# Reshaping a minibinder against a PemK/MazF toxin

The target is a bacterial PemK/MazF family toxin from a type II toxin-antitoxin system.

Target sequence: MAFAGQIVLFRFPQTDLKRGKLRPALIIGKLPGSFDDWLICMITSQTHHHIAGFDNIITIDDADFPQSGLKNTSIIRIGRLAVVDASMLLGAIGEVNPNRLAKIKTNLAQWLSQ

Starting binder sequence: SEELQERIWEMFMRMAKRAWEEVIAEAEREAEEMAGLSEDEREERIWRAMRRIYRKMLRRFRRRARAMQ

Modelled complex:
Amino acid sequence: MAFAGQIVLFRFPQTDLKRGKLRPALIIGKLPGSFDDWLICMITSQTHHHIAGFDNIITIDDADFPQSGLKNTSIIRIGRLAVVDASMLLGAIGEVNPNRLAKIKTNLAQWLSQ
Amino acid sequence: SEELQERIWEMFMRMAKRAWEEVIAEAEREAEEMAGLSEDEREERIWRAMRRIYRKMLRRFRRRARAMQ
């Protein structure tokens, strides 16, 4: 069962092109209503891409790193958003702690209000 | 108020869903051109379309959100 704060595997939509890579993504929240749609943001280990003061960094030294399921220090790319059906979420690998999720949602909300 | 923030958030998510659907539709229209690209090149092209389409959606969202407040 999917929930906000989970880290899941997400593959880019399959068109007639090659099967895409699995990427970790953070579930931000579910759309209200009868459809099973979820807002996610992408996670990358390529740390030079992060936007300081906006993106969230989870490091090997962070208390919630072990339960995150991530292999390396990673950037939660708050601006790389998708809204997808639950069938596109291929499995949970872990979760972030509630404080990290709250900080991410605050940063997203501030960005949206610009 | 808490109720207003929930309505604004819901509006954002519905608008973001439509914007993402537009990103996918564009990718489908470009499928032949993308067939020769590597997986990484295809992904970056999708994210480039996402940035363009979401920027347009965000302008509309912000205007509507300000009007609700």

All structures and outcomes here are computed predictions, and none has been checked by experiment.

## Step 1

Provided F12I and R42Q are present, the binder's hold is predicted to loosen. In helix 1, I12 still meets target L112, as the larger phenylalanine does. In helix 2, Q42 trades a glancing contact with target K18 for a hydrogen bond to T15. Binder W9 shifts from target L112 to K105, so losing the ring may disturb nearby packing. The starting sequence remains the working design.

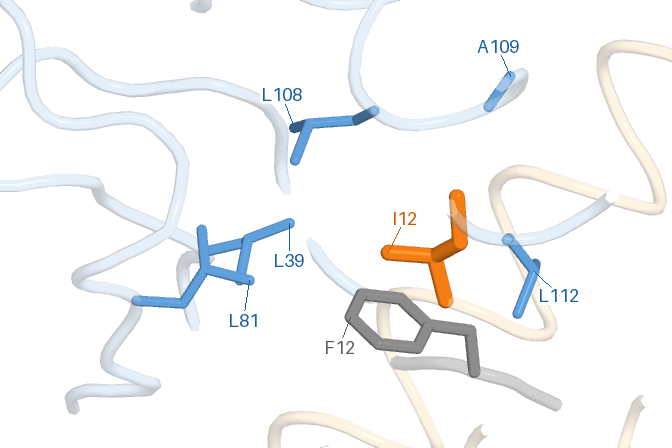
F12I near target L39, L108 and L112, with the old side chain gray, the new one orange and target residues blue. The close-ups each come from a single predicted structure, whose polar contacts are dashed; the text follows the consensus of the predictions, so the two can differ.

## Step 2

W9M, M34V and R62Q: a much worse binder in the prediction, with no reliable placement on the target. In the working design, W9 lies against target L39, L108 and L112, while R62 hydrogen-bonds to the backbone of target W111 and L112. Binder M34 has no steady contact, which makes the other two swaps the likelier causes.

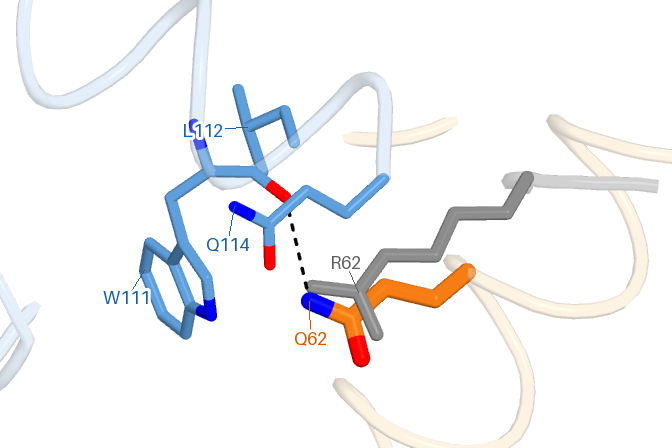
R62Q beside target W111, L112 and Q114.

## Step 3

The modelled grip of the E10R, A31E and E39A variant is far looser than before. Originally, binder E10 rests on target P32, E39 rests on target K21, and A31 only grazes target L17. The variant has no convincing bound arrangement. All three swaps alter charge, but these modest contacts do not explain so large a loss.

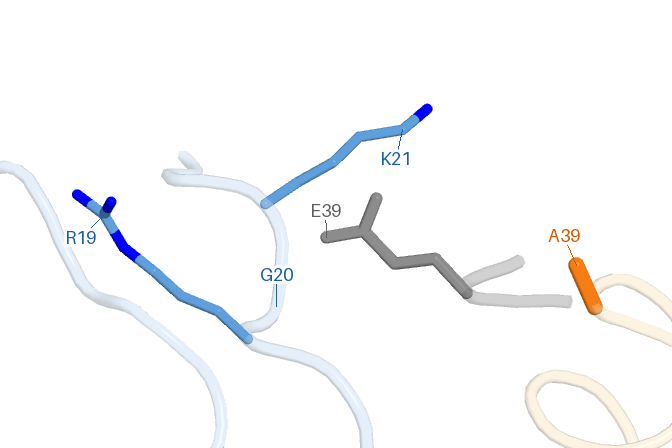
E39A near target R19, G20 and K21, with the variant superposed on the earlier pose.

## Step 4

With W20L, D40W and W47V in place, the hold is expected to loosen sharply, and the docking becomes uncertain. Binder W20 normally covers target F10, P13 and A82, and W47 covers target F12, M42 and R80. Smaller side chains probably cannot replace those broad rings, although D40W also removes a salt bridge to target K21.

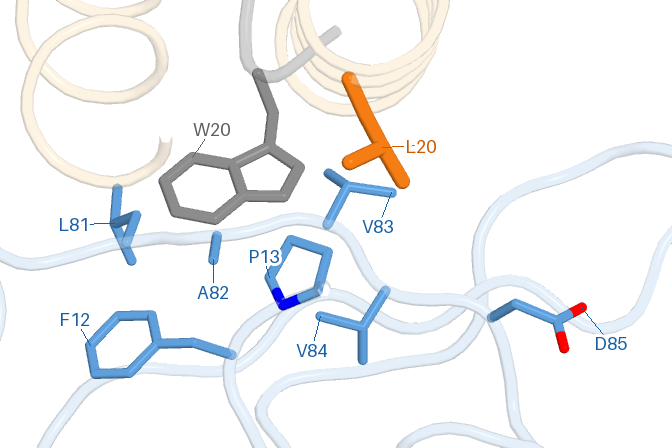
W20L among target P13, A82, V83 and V84.

## Step 5

E21R, I46V and F61Y: a better binder by prediction, and the new working design. V46 keeps the isoleucine's contact with target F12, Y61 keeps an aromatic ring on target L112, and binder position 21 has no steady partner either way. Binder M13 gains target V83, while W9 loses target L108 and L112. These contacts offer no clear reason for the gain.

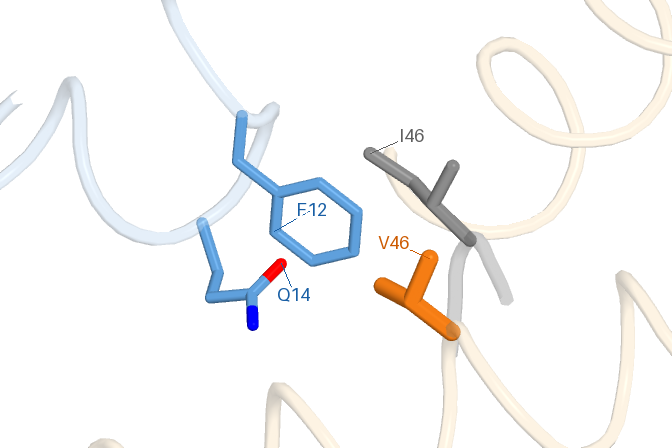
I46V beside target F12 and Q14.

## Step 6

The R42Q, W47R and Y54F variant has a far looser predicted grip and no dependable pose. Binder W47 lies against target R80, so an arginine there could bring repulsion. Y54F removes the hydroxyl that bonds to the backbone of target L81. Either seems more costly than losing binder R42, which only brushes target Q14.

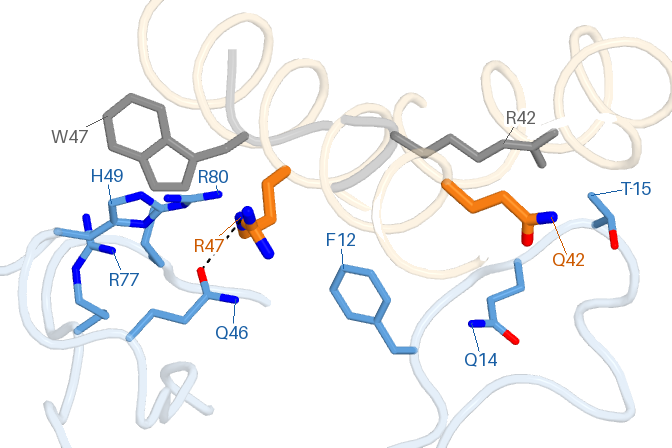
W47R and R42Q with target F12, Q14, T15 and R80.

## Step 7

Once W47R and R62K are introduced, the computed hold loosens greatly, leaving the binder's position unresolved. Arginine again replaces the ring next to target R80. Lysine preserves the charge of binder R62, but lacks the branched guanidinium group that suits hydrogen bonding to the backbone of both target W111 and L112. The two effects cannot be separated here.

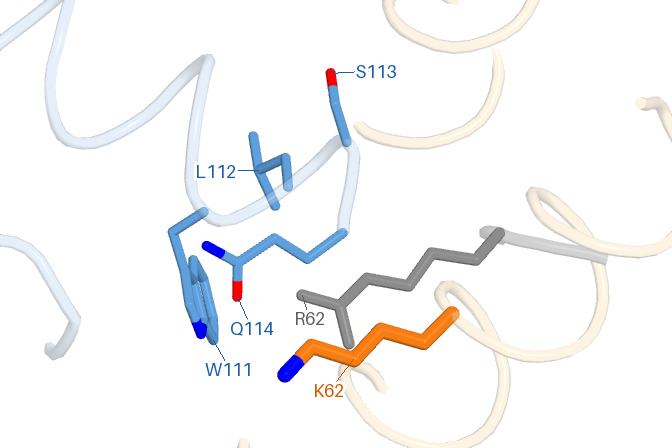
R62K alongside target W111, L112, S113 and Q114.

## Step 8

R21E, E39F and R42Q: a better predicted binder, so all three are carried forward. Where E39 only skims target Q14 and T15, F39 lies against target D16 and R19. Q42 hydrogen-bonds to target T15, and binder position 21 returns to glutamate, still without a steady contact. Closer engagement of this target loop plausibly accounts for the improvement.

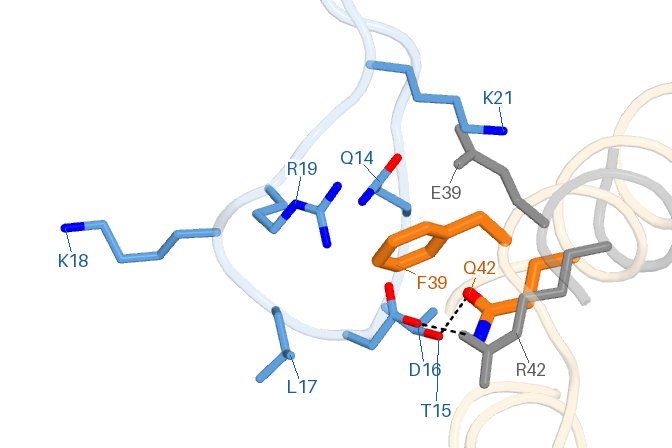
E39F and R42Q near target Q14, T15, D16 and R19.

## Step 9

The A27R and L58Y variant's grip is predicted to be looser than before. R27 reaches target P13, Q14 and T15, where alanine has no steady contact. Y58 exchanges leucine's packing against target W111 for contacts with L112 and Q114, plus backbone hydrogen bonds to W111 and Q114. However, binder I24 loses target P13 and binder M50 loses target R80, so the added bonds may come at the expense of existing fit.

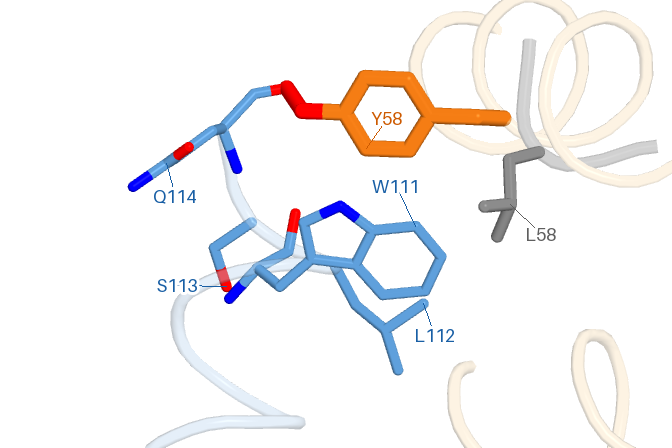
L58Y beside target W111, L112 and Q114.

## Step 10

Given F12Y, L37R and Y61I, the hold is expected to loosen severely, and no trustworthy pose emerges. Binder F12 sits against target L39 and L112, where an added hydroxyl might be buried without a partner. Y61I takes an aromatic ring away from the same L112. L37, in the binder's loop, makes no steady target contact.

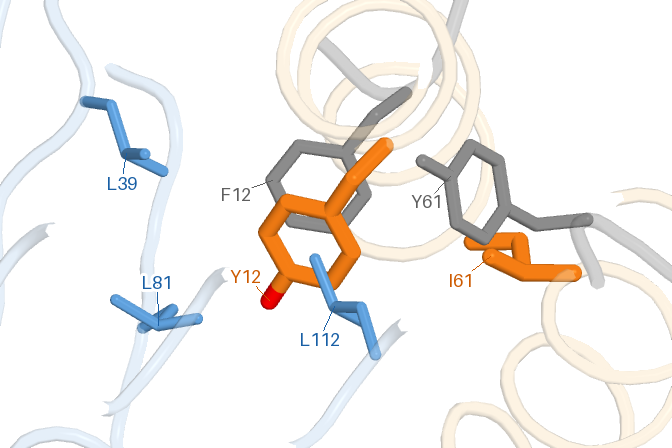
F12Y and Y61I with target L39, L81 and L112.

## Step 11

R51M, Y61E and R62K: a far worse binder as modelled, with no settled placement. Removing binder R51 ought to ease repulsion from target R80, but any benefit is hidden. Y61E puts a charge where a ring meets hydrophobic target L112, and R62K again alters the side chain that bonds to the adjacent target backbone.

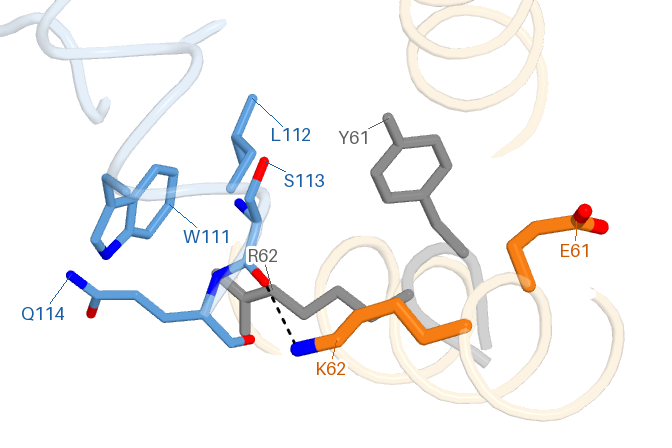
R62K and Y61E near target W111, L112 and Q114.

## Step 12

The computed grip of the D40E, W47Y and R62Q variant is much looser. E40 loses the aspartate's salt bridge to target K21. Y47 touches target G79 in place of the F12, M42 and R80 surface that tryptophan covers. Q62 lets go of target W111, L112 and Q114. Helix 2 thus gives up contacts along its length, and no one swap can take the blame.

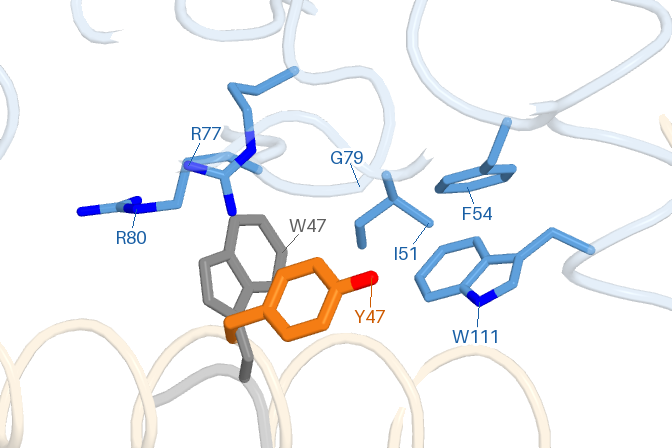
W47Y near target R77, G79 and R80, with the old binder superposed on the new pose.

## Step 13

Provided F12V, M50N and R66K are present, the predicted hold loosens greatly. V12 keeps target L112 but loses L39, and K66 drops the arginine's hydrogen bond to the backbone of target Q114. N50 replaces methionine's packing against target R80 and L81 with a bond to the L81 backbone. That bond may be useful, but the accompanying losses obscure its value.

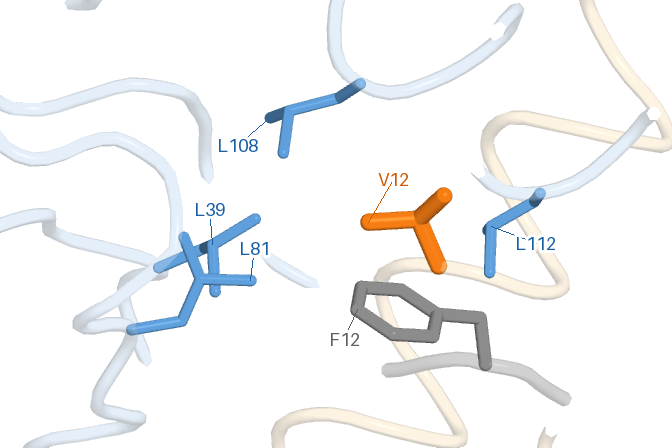
F12V among target L39, L81, L108 and L112.

## Step 14

F12I, I24F and Q42M: a worse binder in the prediction. I12 trades target L39 for L108, F24 adds target T15 to its contact with P13, and M42 gives up the T15 hydrogen bond to lie against target F12 and Q14. As in step 1, binder K17 loses packing with target D37 and binder M50 with target R80, hinting that the shared F12I changes how the binder sits.

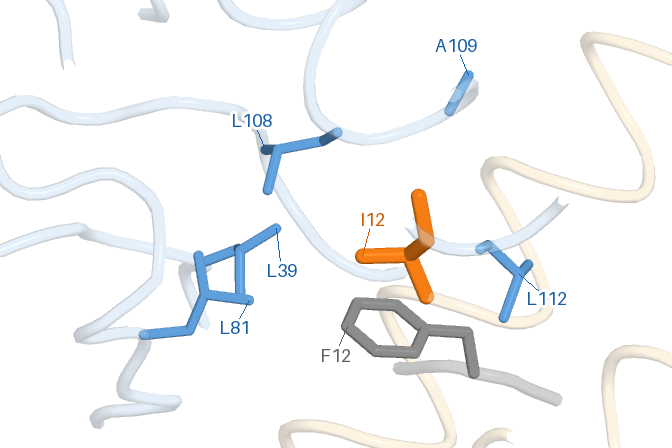
F12I with target L39, L108, A109 and L112.

## Step 15

The A27G, E43V and R62E variant's expected grip is far looser, and its binding geometry is unclear. Valine cannot keep binder E43's salt bridge to target R23, and glutamate cannot donate R62's hydrogen bonds to the target backbone. Binder A27 has no steady contact, though glycine there could destabilize helix 1.

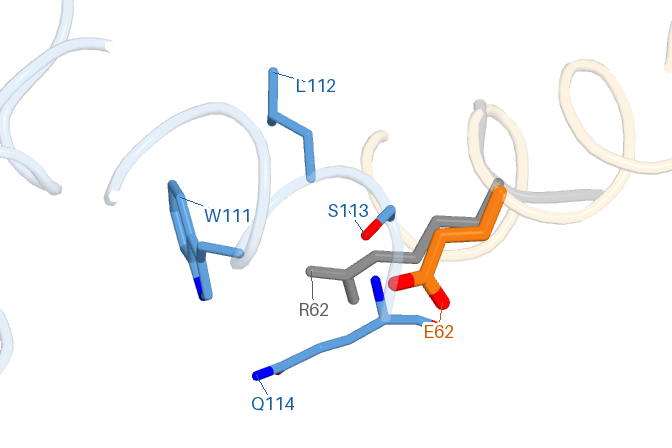
R62E near target W111, L112 and Q114, with the variant superposed on the earlier pose.

## Step 16

With I24E and M50Q present, the hold is predicted to tighten greatly, and both join the working design. In place of methionine's packing against target R80 and L81, Q50 hydrogen-bonds to the backbone of G79 and L81. E24 only grazes target P13, which isoleucine contacts more fully, and binder Y54 loses its own bond to target L81.

Q50 looks the likelier contributor, although it is not tested alone. Glutamine is one methylene longer than the asparagine of step 13, which may let its amide reach both backbone sites.

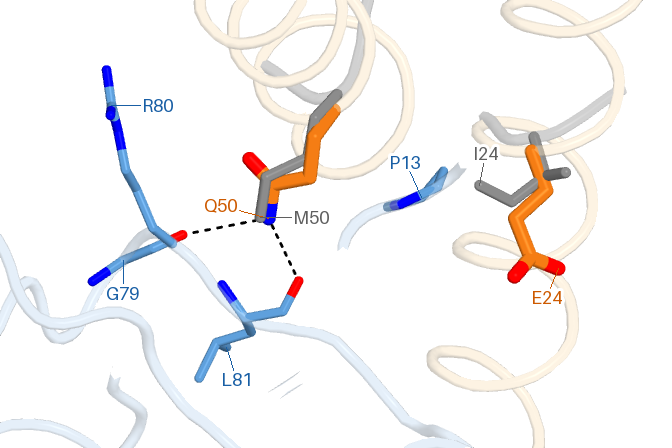
M50Q and I24E with target P13, G79, R80 and L81.

## Step 17

M34L, F39E and W47R: a much worse predicted binder, without a credible docked structure. In the working design, M34 now touches target T15 and F39 touches target K21, so both swaps may cost packing. W47R is again the main suspect, since it replaces the ring covering target F12, M42 and R80 with a positive charge.

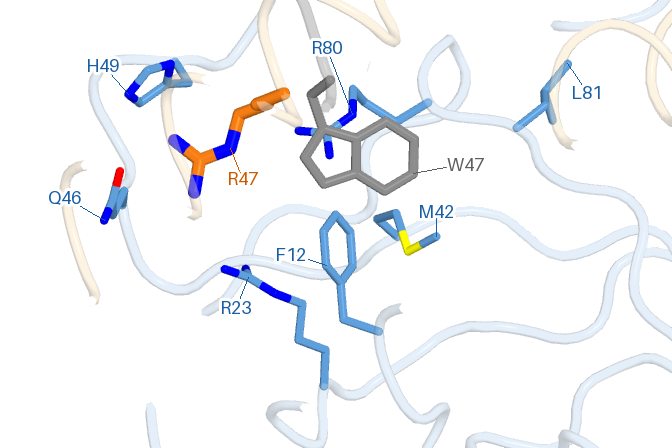
W47R among target F12, R23, M42 and R80.

## Step 18

The modelled grip of the E10Q, K17H and R62P variant is far looser than before. Q10 loses target P32, and H17 makes a hydrogen bond to target D37 where lysine forms a salt bridge. P62 merely brushes target L112 and S113, giving up the arginine's backbone bonds, and proline may also distort helix 2. The working design stays unchanged.

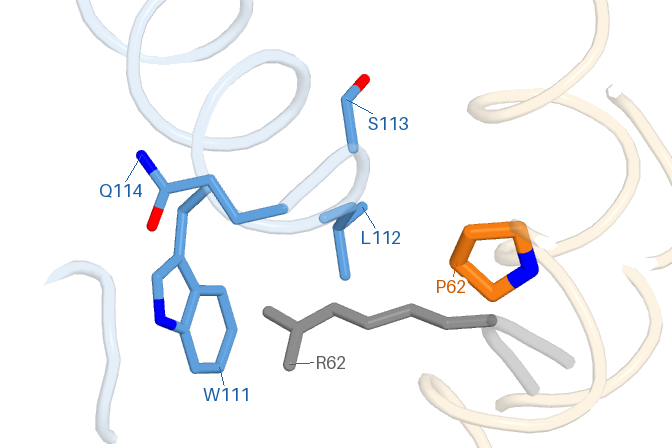
R62P beside target W111, L112, S113 and Q114.

## The final design

The best design is the one from step 16, predicted to bind far better than the start and with a confidently modelled interface. It carries I24E, E39F, R42Q, I46V, M50Q and F61Y, the earlier E21R having been reversed.

Final binder sequence: SEELQERIWEMFMRMAKRAWEEVEAEAEREAEEMAGLSFDEQEERVWRAQRRIYRKMLRRYRRRARAMQ

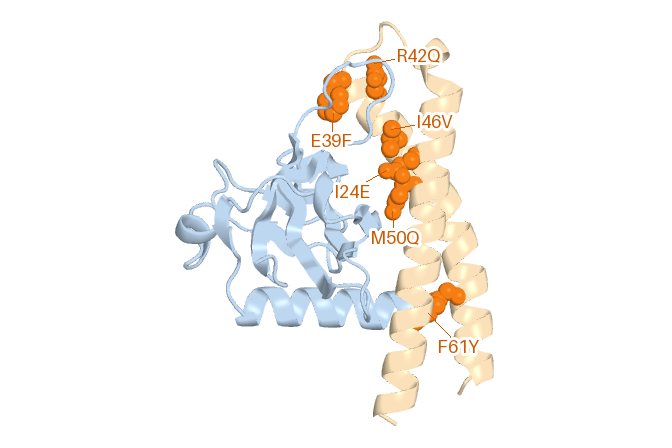
The whole final complex, with the target pale blue, the binder pale orange and side chains that differ from the start as orange spheres.

## What this target wants from a binder

The predictions favor large hydrophobic side chains on both helices. On helix 1, W9, F12 and M13 gather around target L39, and W20 covers target P13, A82 and V84. On helix 2, W47 spans target F12, M42 and R80, while Y54, L58 and Y61 meet target L81, W111 and L112, respectively. Valine suffices at binder position 46, and either phenylalanine or tyrosine suits 61.

They also favor polar side chains that reach the target's backbone: glutamine at 50 for target G79 and L81, and arginine at 62 for target W111 and L112. Complementary charges surround these, with binder K17 facing target D37, binder D40 and E43 facing target R23, and binder E44 facing target R80. Binder F39 and Q42 together suit the target loop running from T15 to K21.

The swaps to avoid are chiefly those at binder W47 and R62, since every variant replacing either is predicted to bind far worse, even with conservative tyrosine or lysine. Replacing binder F12 or losing the ring at 61 also consistently accompanies weaker predicted binding. Because the swaps always come in groups, these preferences remain inferences. Overall, the predictions favor adding hydrogen bonds where the aromatic packing can stay in place.